# Designing a minibinder against an endonuclease

The target was an endonuclease with this sequence: MGNSFQIMIPNYYTPDNLGYEADMFCIRKSRYTVEVEVKISISDMKADFRKAHTIYPKTAEEAEKYWRRVDGERIPYPVKMKHDCLKAGELIANRFYFLVPWTIADRAREILPDYAGLYVYNQRGLVHEEKMGPMLHKRKLDPKYDQGIMANLNARYLNLWGRP

The starting minibinder had this sequence: QVRIYKGEEALERLRELLERSDDATVVLYPHMYIDPETGEPYYRVEMEGDTYLLPAEEFFEFLRELLEYMNRN

Modelled complex:
Amino acid sequence: MGNSFQIMIPNYYTPDNLGYEADMFCIRKSRYTVEVEVKISISDMKADFRKAHTIYPKTAEEAEKYWRRVDGERIPYPVKMKHDCLKAGELIANRFYFLVPWTIADRAREILPDYAGLYVYNQRGLVHEEKMGPMLHKRKLDPKYDQGIMANLNARYLNLWGRP
Amino acid sequence: QVRIYKGEEALERLRELLERSDDATVVLYPHMYIDPETGEPYYRVEMEGDTYLLPAEEFFEFLRELLEYMNRN
């Protein structure tokens, strides 16, 4: 890895439309980003493929069609599957990896989709790349995102939510 | 063993590491912690195996410097 300096934020709530918590979110100096999901069992890994999130409207105009109750009927917000969005390059992460222990690595390889990479944690505690995650899209993380990092880590947010 | 640095010493050591490191991971824990003894908030950073505990002011000063480094060619 030629440009190996990176920031890693564990348990990071992503700023895209789906808004989910990544186990690890990595920002390379190149501004390419990586999501890593840690799975210690095959059933936990399979559950990741079933994650679905509500798509919230981005404008008041779009939102109005979901709040209208002209005939008493409410139109639900649409839902997208996380892995459909990953495969389509719709999420912020340029590459996506599962990280699994060596004890399940063979089985993890069997269900690993083409668009995902695989890290394996060996019995000595070292992590190595078993499969390189392909580039899902070529958009670099916009430097304006850095203010979002500042905001997510700001003590004022914690105080406003009443957390000690 | 993991070493834990605090306060001004932690900030200065992180600055030194940033100046000389070109192959490192800086782990930024996203939660503010409260020191149970003093009641003061602090943030946790990990770099090169060691832990750095920073008061909020110093943490955001370091974070600004880190992000500027990340945007430098």
């Amino acid at each position: 890895m030629g440009n190996s300096f990176q920031i890693m934020i564990p348990n990071y709530y992503t700023p895209d439309n789906l808004g989910y918590e990544a186990d690890m979110f990595c920002i390379r100096k190149s501004r390419y980003t990586v999501e890593v999901e840690v799975k210690i069992s095959i059933s936990d890994m399979k559950a990741d493929f079933r994650k679905a999130h509500t798509i919230y409207p981005k404008t008041a105009e779009e939102a109005e069609k979901y709040w209208r109750r002209v005939d008493g009927e409410r139109i639900p917000y649409p839902v997208k599957m996380k892995h459909d969005c990953l495969k389509a390059g719709e999420l912020i992460a340029n590459r996506f990896y599962f990280l699994v222990p060596w004890t399940i690595a063979d089985r993890a390889r069997e269900i690993l989709p083409d668009y995902a990479g695989l890290y394996v944690y060996n019995q000595r505690g070292l992590v190595h790349e078993e499969k390189m995650g392909p580039m899902l899209h070529k958009r670099k993380l916009d430097p304006k995102y850095d203010q979002g990092i500042m905001a997510n880590l700001n003590a004022r947010y914690l105080n406003l939510w009443g957390r000690p | 063993q993991v070493r834990i640095y605090k306060g001004e010493e932690a900030l200065e050591r992180l600055r030194e590491l940033l100046e000389r490191s070109d192959d490192a991971t800086v782990v930024l824990y996203p939660h503010m912690y409260i020191d149970p003894e003093t009641g003061e908030p602090y943030y946790r950073v990990e770099m090169e195996g060691d832990t750095y505990l920073l008061p909020a002011e110093e943490f955001f000063e370091f974070l600004r410097e880190l992000l500027e480094y990340m945007n430098r060619n």

All structures and binding outcomes described here were computed, and none was measured in an experiment.

## The binder's strands

The first step was M47→F, in the binder's fourth strand, where methionine rested against target F5. With this mutation, the binder was predicted to hold the target about as firmly as before, so the starting design remained the running best. The new phenylalanine only grazed F5. Two aromatic rings can pack well together, but they need a suitable distance and angle, which this position apparently did not provide.

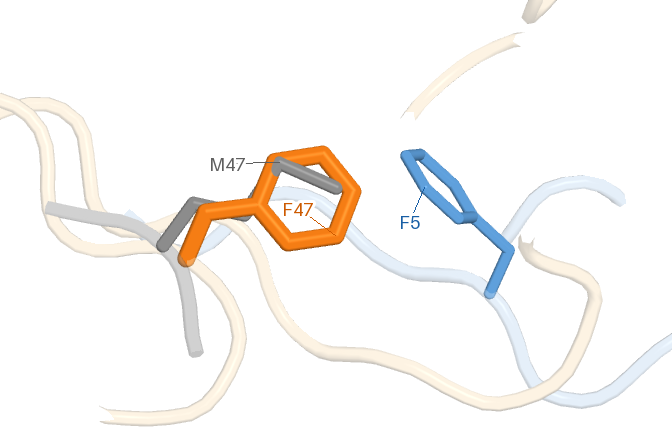
M47→F beside target F5, with the old side chain in gray, the new one in orange and the target in blue. Each close-up shows one of several predicted models, with close polar atoms joined by dashes; a bond that most other predictions lack is treated as absent in the text.

On the same strand, Y43→R replaced a tyrosine that formed a hydrogen bond to the backbone of target L153. The variant was expected to surpass the running best in binding the target, and R43 was carried forward. Arginine kept the hydrogen bond and also lay against target Y157. Its long side chain ends in a flat, positively charged group that can donate hydrogen bonds and interact favorably with aromatic rings, so it probably served both target residues at once.

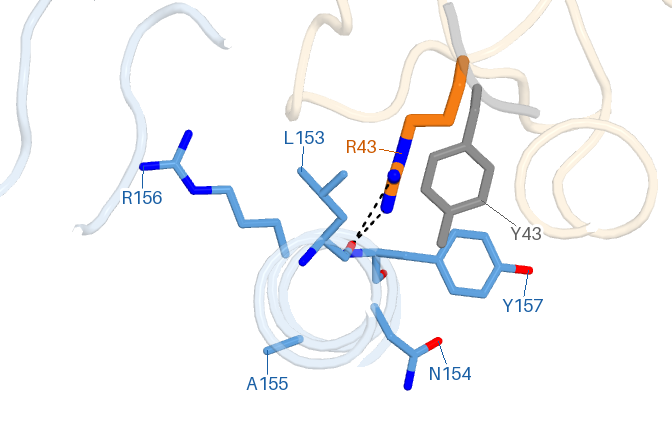
Y43→R with target L153, N154, A155, R156 and Y157.

L28→M changed the second strand, where leucine touched target I7 and I9 while its backbone hydrogen-bonded to that of target M8. With methionine swapped in, the design ended up a weaker binder in the prediction, and L28 stayed. The backbone bond survived, but both isoleucine contacts disappeared. Elsewhere, binder H31 gained a contact with target Y157, while the losses included the hydrogen bond from binder R43 to target L153. Branched leucine seemed to fit this surface better than an unbranched, more flexible side chain of similar size.

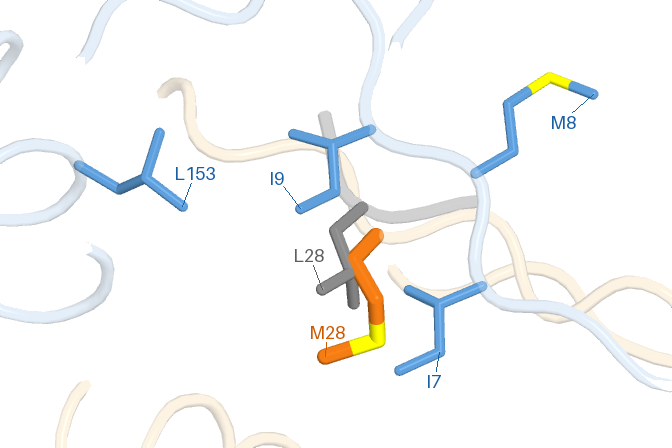
L28→M with target I7, M8, I9 and L153.

## The second helix and the tail

L63→Y altered a leucine in the binder's second helix that sat against target M150. Predicted affinity was lower than for the running best, and the mutation was dropped. Tyrosine still touched M150, reached target I149 and hydrogen-bonded to the backbone of target D146. However, binder L67 lost target M150, and binder M70 lost target R28. The larger ring may have made its new contacts at the expense of its neighbors' fit.

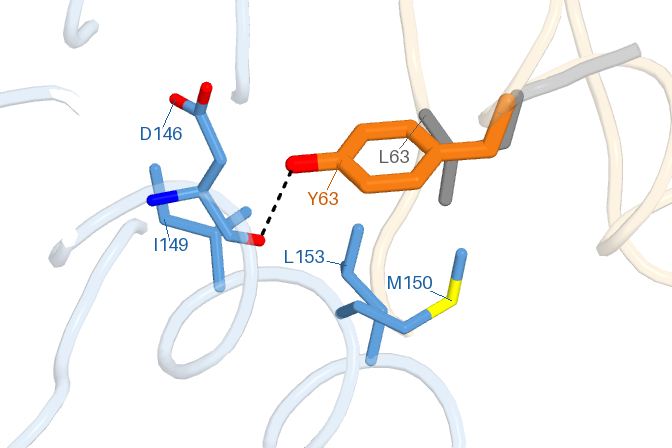
L63→Y with target D146, I149, M150 and L153.

In the tail beyond this helix, R72→E reversed the charge of a residue whose backbone hydrogen-bonded to target K29. Computed binding came out about equal to that of the running best, which kept R72. Glutamate made the same backbone bond. An acidic residue near a lysine might suggest a salt bridge, but none appeared, and an interaction made through the main chain probably depended little on the side chain.

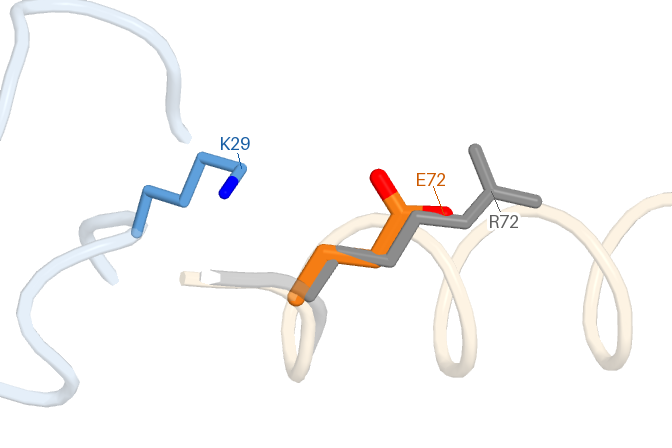
R72→E beside target K29.

Back in the second helix, F59→A removed a ring that leaned on target L153. With alanine there, the modelled binder held the target less firmly, so F59 was retained. A59 made no consistent contact with the target, and neighboring binder F60 also lost touch with L153. The phenylalanine likely covered this hydrophobic part of the target helix in a way that a methyl group could not.

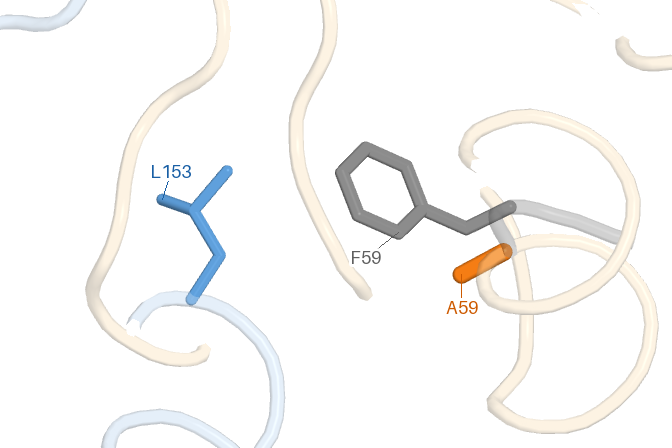
F59→A beside target L153.

## The loop after the second strand and the surface around target M150

P30→Y replaced a loop proline that contacted target P10 and R156 in the running best. The variant was expected to fall short of the running best in binding, and it was set aside. Tyrosine touched target N11 and neither of the former partners. Proline is compact and restricts its own backbone, so it may have held the loop in a shape that met both parts of the target.

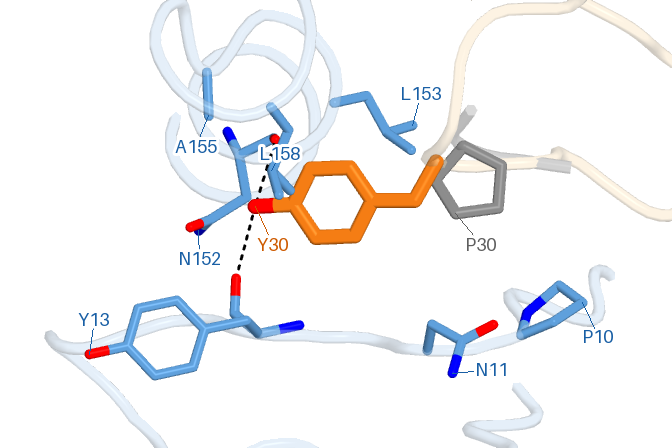
P30→Y with target P10, N11, Y13, N152, L153, A155 and L158.

The next step, R64→K, exchanged one positive side chain for another in the second helix, where arginine only brushed target M150. With lysine swapped in, the design was predicted to bind much like the running best, and R64 stayed. Lysine made fuller contact with M150, presumably through its hydrocarbon stem, but this extra packing seemed too minor to matter.

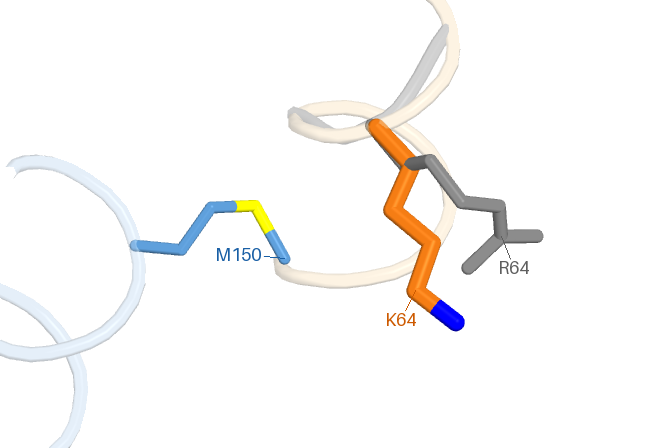
R64→K beside target M150.

Y29→F took the hydroxyl group off a loop tyrosine that lay against target P10. Predicted affinity was similar to that of the running best, which remained unchanged. Phenylalanine preserved the contact. Aromatic faces often pack well against proline, and the result suggested that the ring was sufficient here without its hydroxyl.

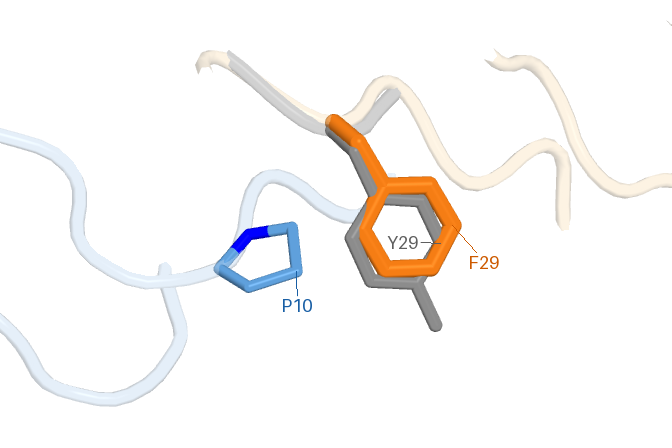
Y29→F beside target P10.

## The target-facing side of the second helix

L67→V shortened a helix side chain that touched target D146 and M150. Computed binding came out far weaker than for the running best, so L67 was kept. Valine reached M150 but not D146, and other contacts along the helix vanished, including binder F59 with target L153 and binder M70 with target R28. Valine branches close to the backbone and suits helices less well than leucine. Its shape and shorter reach may have changed how the whole helix sat on the target.

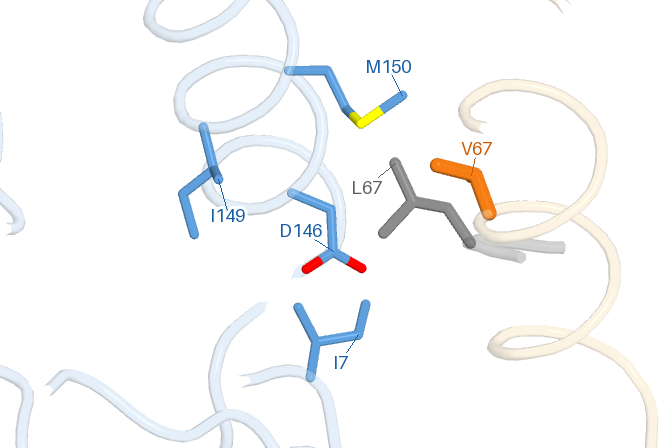
L67→V with target I7, D146, I149 and M150.

F60→A removed a phenylalanine that rested on target L153 and N154. With this mutation, the binder was predicted to hold the target about as firmly, and the running best kept F60. Alanine scarcely reached N154, but binder L28 now touched L153, binder R43 hydrogen-bonded to the backbone of N154, and the backbone of binder Y69 bonded to target K29. These gains may have offset the missing ring. The contrast with F59→A suggested that adjacent, identical residues can differ in importance even when both touch the target.

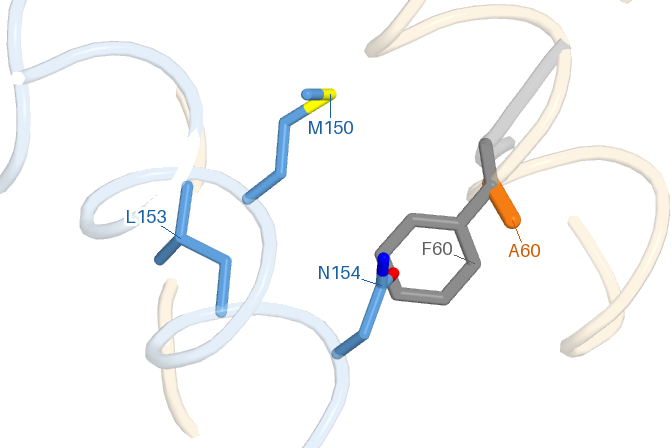
F60→A with target M150, L153 and N154.

## Around target F5

Near the end of the second helix, M70→D replaced a methionine nestled among target F5, I7, I27, R28 and K29. The variant was expected to fall far short of the running best in binding, and M70 stayed. Aspartate retained only the K29 contact. Binder A24, V26 and M47 all lost target F5, although new hydrogen bonds formed to target S4 and R31. Despite the basic residues nearby, this site probably needed a long nonpolar side chain. A short carboxylate fills such a space poorly and is costly to remove from water.

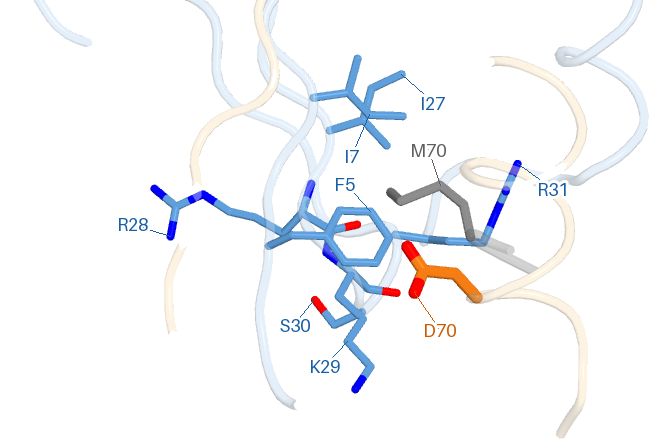
M70→D with target F5, I7, I27, R28, K29, S30 and R31.

Y69→G removed the adjacent helix side chain, which contacted target F5 and K29. With glycine swapped in, the modelled design ended up binding much like the running best, so Y69 remained. Glycine made only faint contact with either residue, and binder A24, V26 and M47 again lost F5. Meanwhile, the backbones of binder D22 and A24 formed hydrogen bonds with that of target S4. The target's N-terminal segment seemed to settle into another arrangement, which may have compensated for the lost packing.

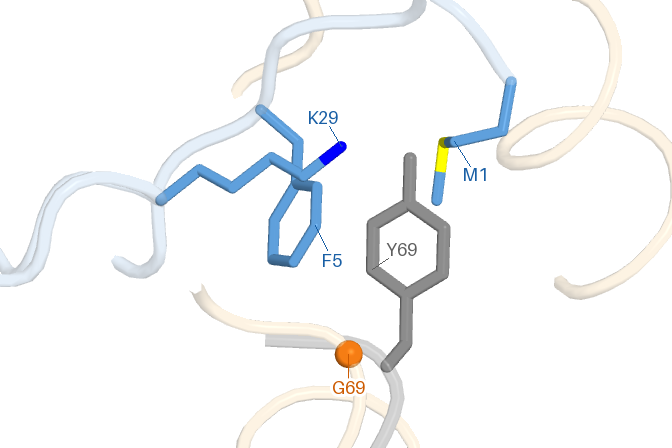
Y69→G with target M1, F5 and K29.

A24→G changed the loop leading into the second strand. Alanine touched target F5, and its backbone hydrogen-bonded to that of target Q6. Predicted affinity was higher than for the running best, and G24 was carried forward alongside R43.

Glycine kept the Q6 bond and gave up F5, which binder S21 now contacted. Farther away, target Y157 gained a hydrogen bond with the backbone of binder Y29 and a contact with binder F59, while losing binder A56. The bond from binder R43 to target L153 also disappeared. Glycine permits backbone angles that are unfavorable for alanine, so it may have let the binder settle into a better overall position.

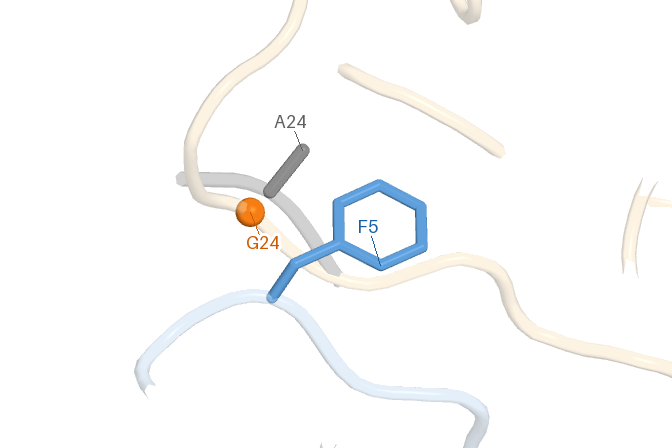
A24→G beside target F5.

On this running best, Y69→W enlarged the helix residue that lay against target F5 and K29. Computed binding came out weaker, and the mutation was not kept. Tryptophan touched the same residues, so the local contacts did not explain the result. Elsewhere, binder Y29, F59 and F60 all lost their interactions with target Y157. New contacts with target M8 and W161, and the return of the bond from binder R43 to target L153, apparently did not make up for this.

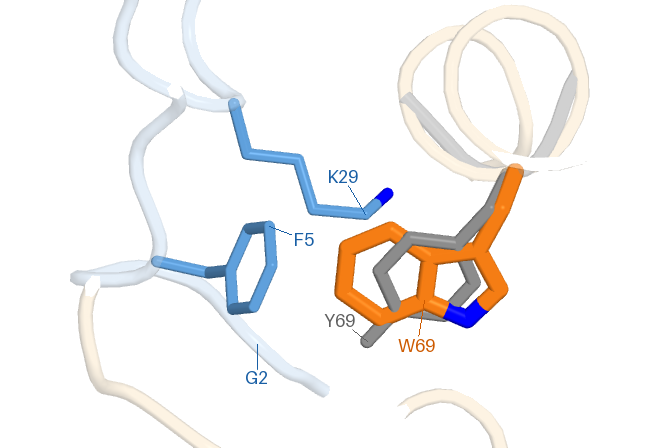
Y69→W with target G2, F5 and K29.

Y69→K put a flexible, positive side chain in place of the same tyrosine beside target F5 and K29. With lysine, the binder was predicted to hold the target less firmly, and Y69 again stayed. Lysine kept F5 but lost K29, possibly through charge repulsion. Binder Y29 and F59 again lost target Y157, and binder D22 lost target M1, although contacts appeared with target I9 and L160.

Since glycine had been tolerated here, a simple need for tyrosine could not explain all the results. Tryptophan and lysine may instead have disturbed the arrangement that arose with G24. Glycine at position 69 was tried only with A24 present, so the comparison remained uncertain.

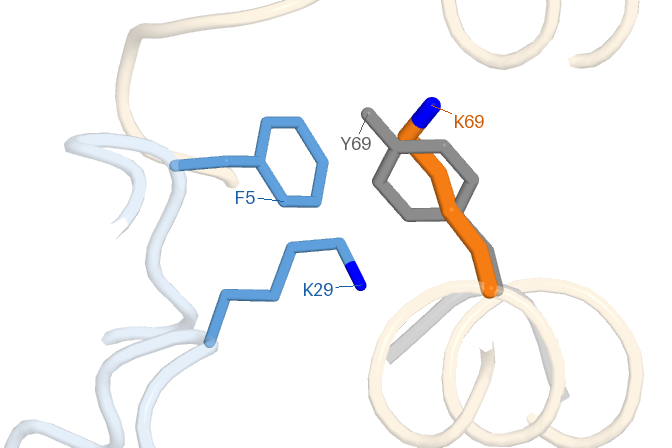
Y69→K with target F5 and K29.

## The interface as a whole

The best design overall carried Y43→R and A24→G, and it was predicted to bind far better than the starting design, with a confidently modelled interface.

Its sequence was: QVRIYKGEEALERLRELLERSDDGTVVLYPHMYIDPETGEPYRRVEMEGDTYLLPAEEFFEFLRELLEYMNRN

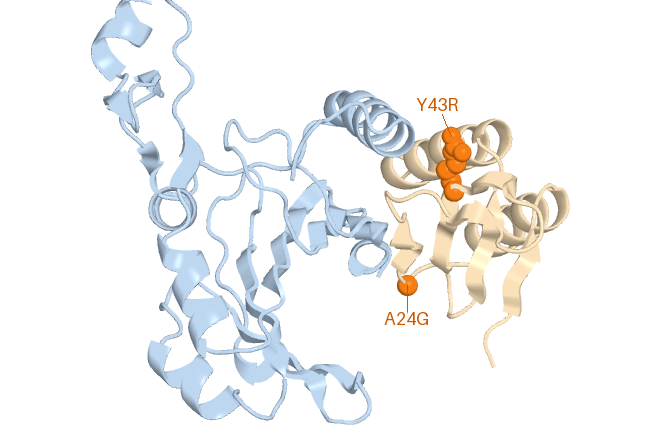
The final complex, with the target in pale blue, the binder in pale orange and the changes Y43→R and A24→G marked as orange spheres.

The predictions favored a binder that paired its backbone with a target strand and laid a helix across the neighboring hydrophobic surface. Binder G24, V26 and L28 supplied the backbone hydrogen bonds to target Q6 and M8. Along this stretch, the preferred side chains were leucine at 28, against target I7, and proline at 30, against target P10 and R156. Either tyrosine or phenylalanine served at 29.

On the binder helix, the largest predicted losses came from replacing L67 and M70, which argued for nonpolar side chains long enough to reach target D146 and M150 from 67, and target F5, I7 and I27 from 70. An aromatic ring at 59 and a medium-sized hydrophobic residue at 63 were also favored. The predicted gains came from arginine at 43, beside target Y157, and glycine at 24, at the entrance to the paired strand.

Binder positions 47, 60, 64 and 72 tolerated the mutations tried, while 69 was best left as tyrosine once G24 was present. The predictions argued against a short acidic residue at 70, smaller side chains at 59 or 67, bulky rings at 30 or 63, methionine at 28, and tryptophan or lysine at 69.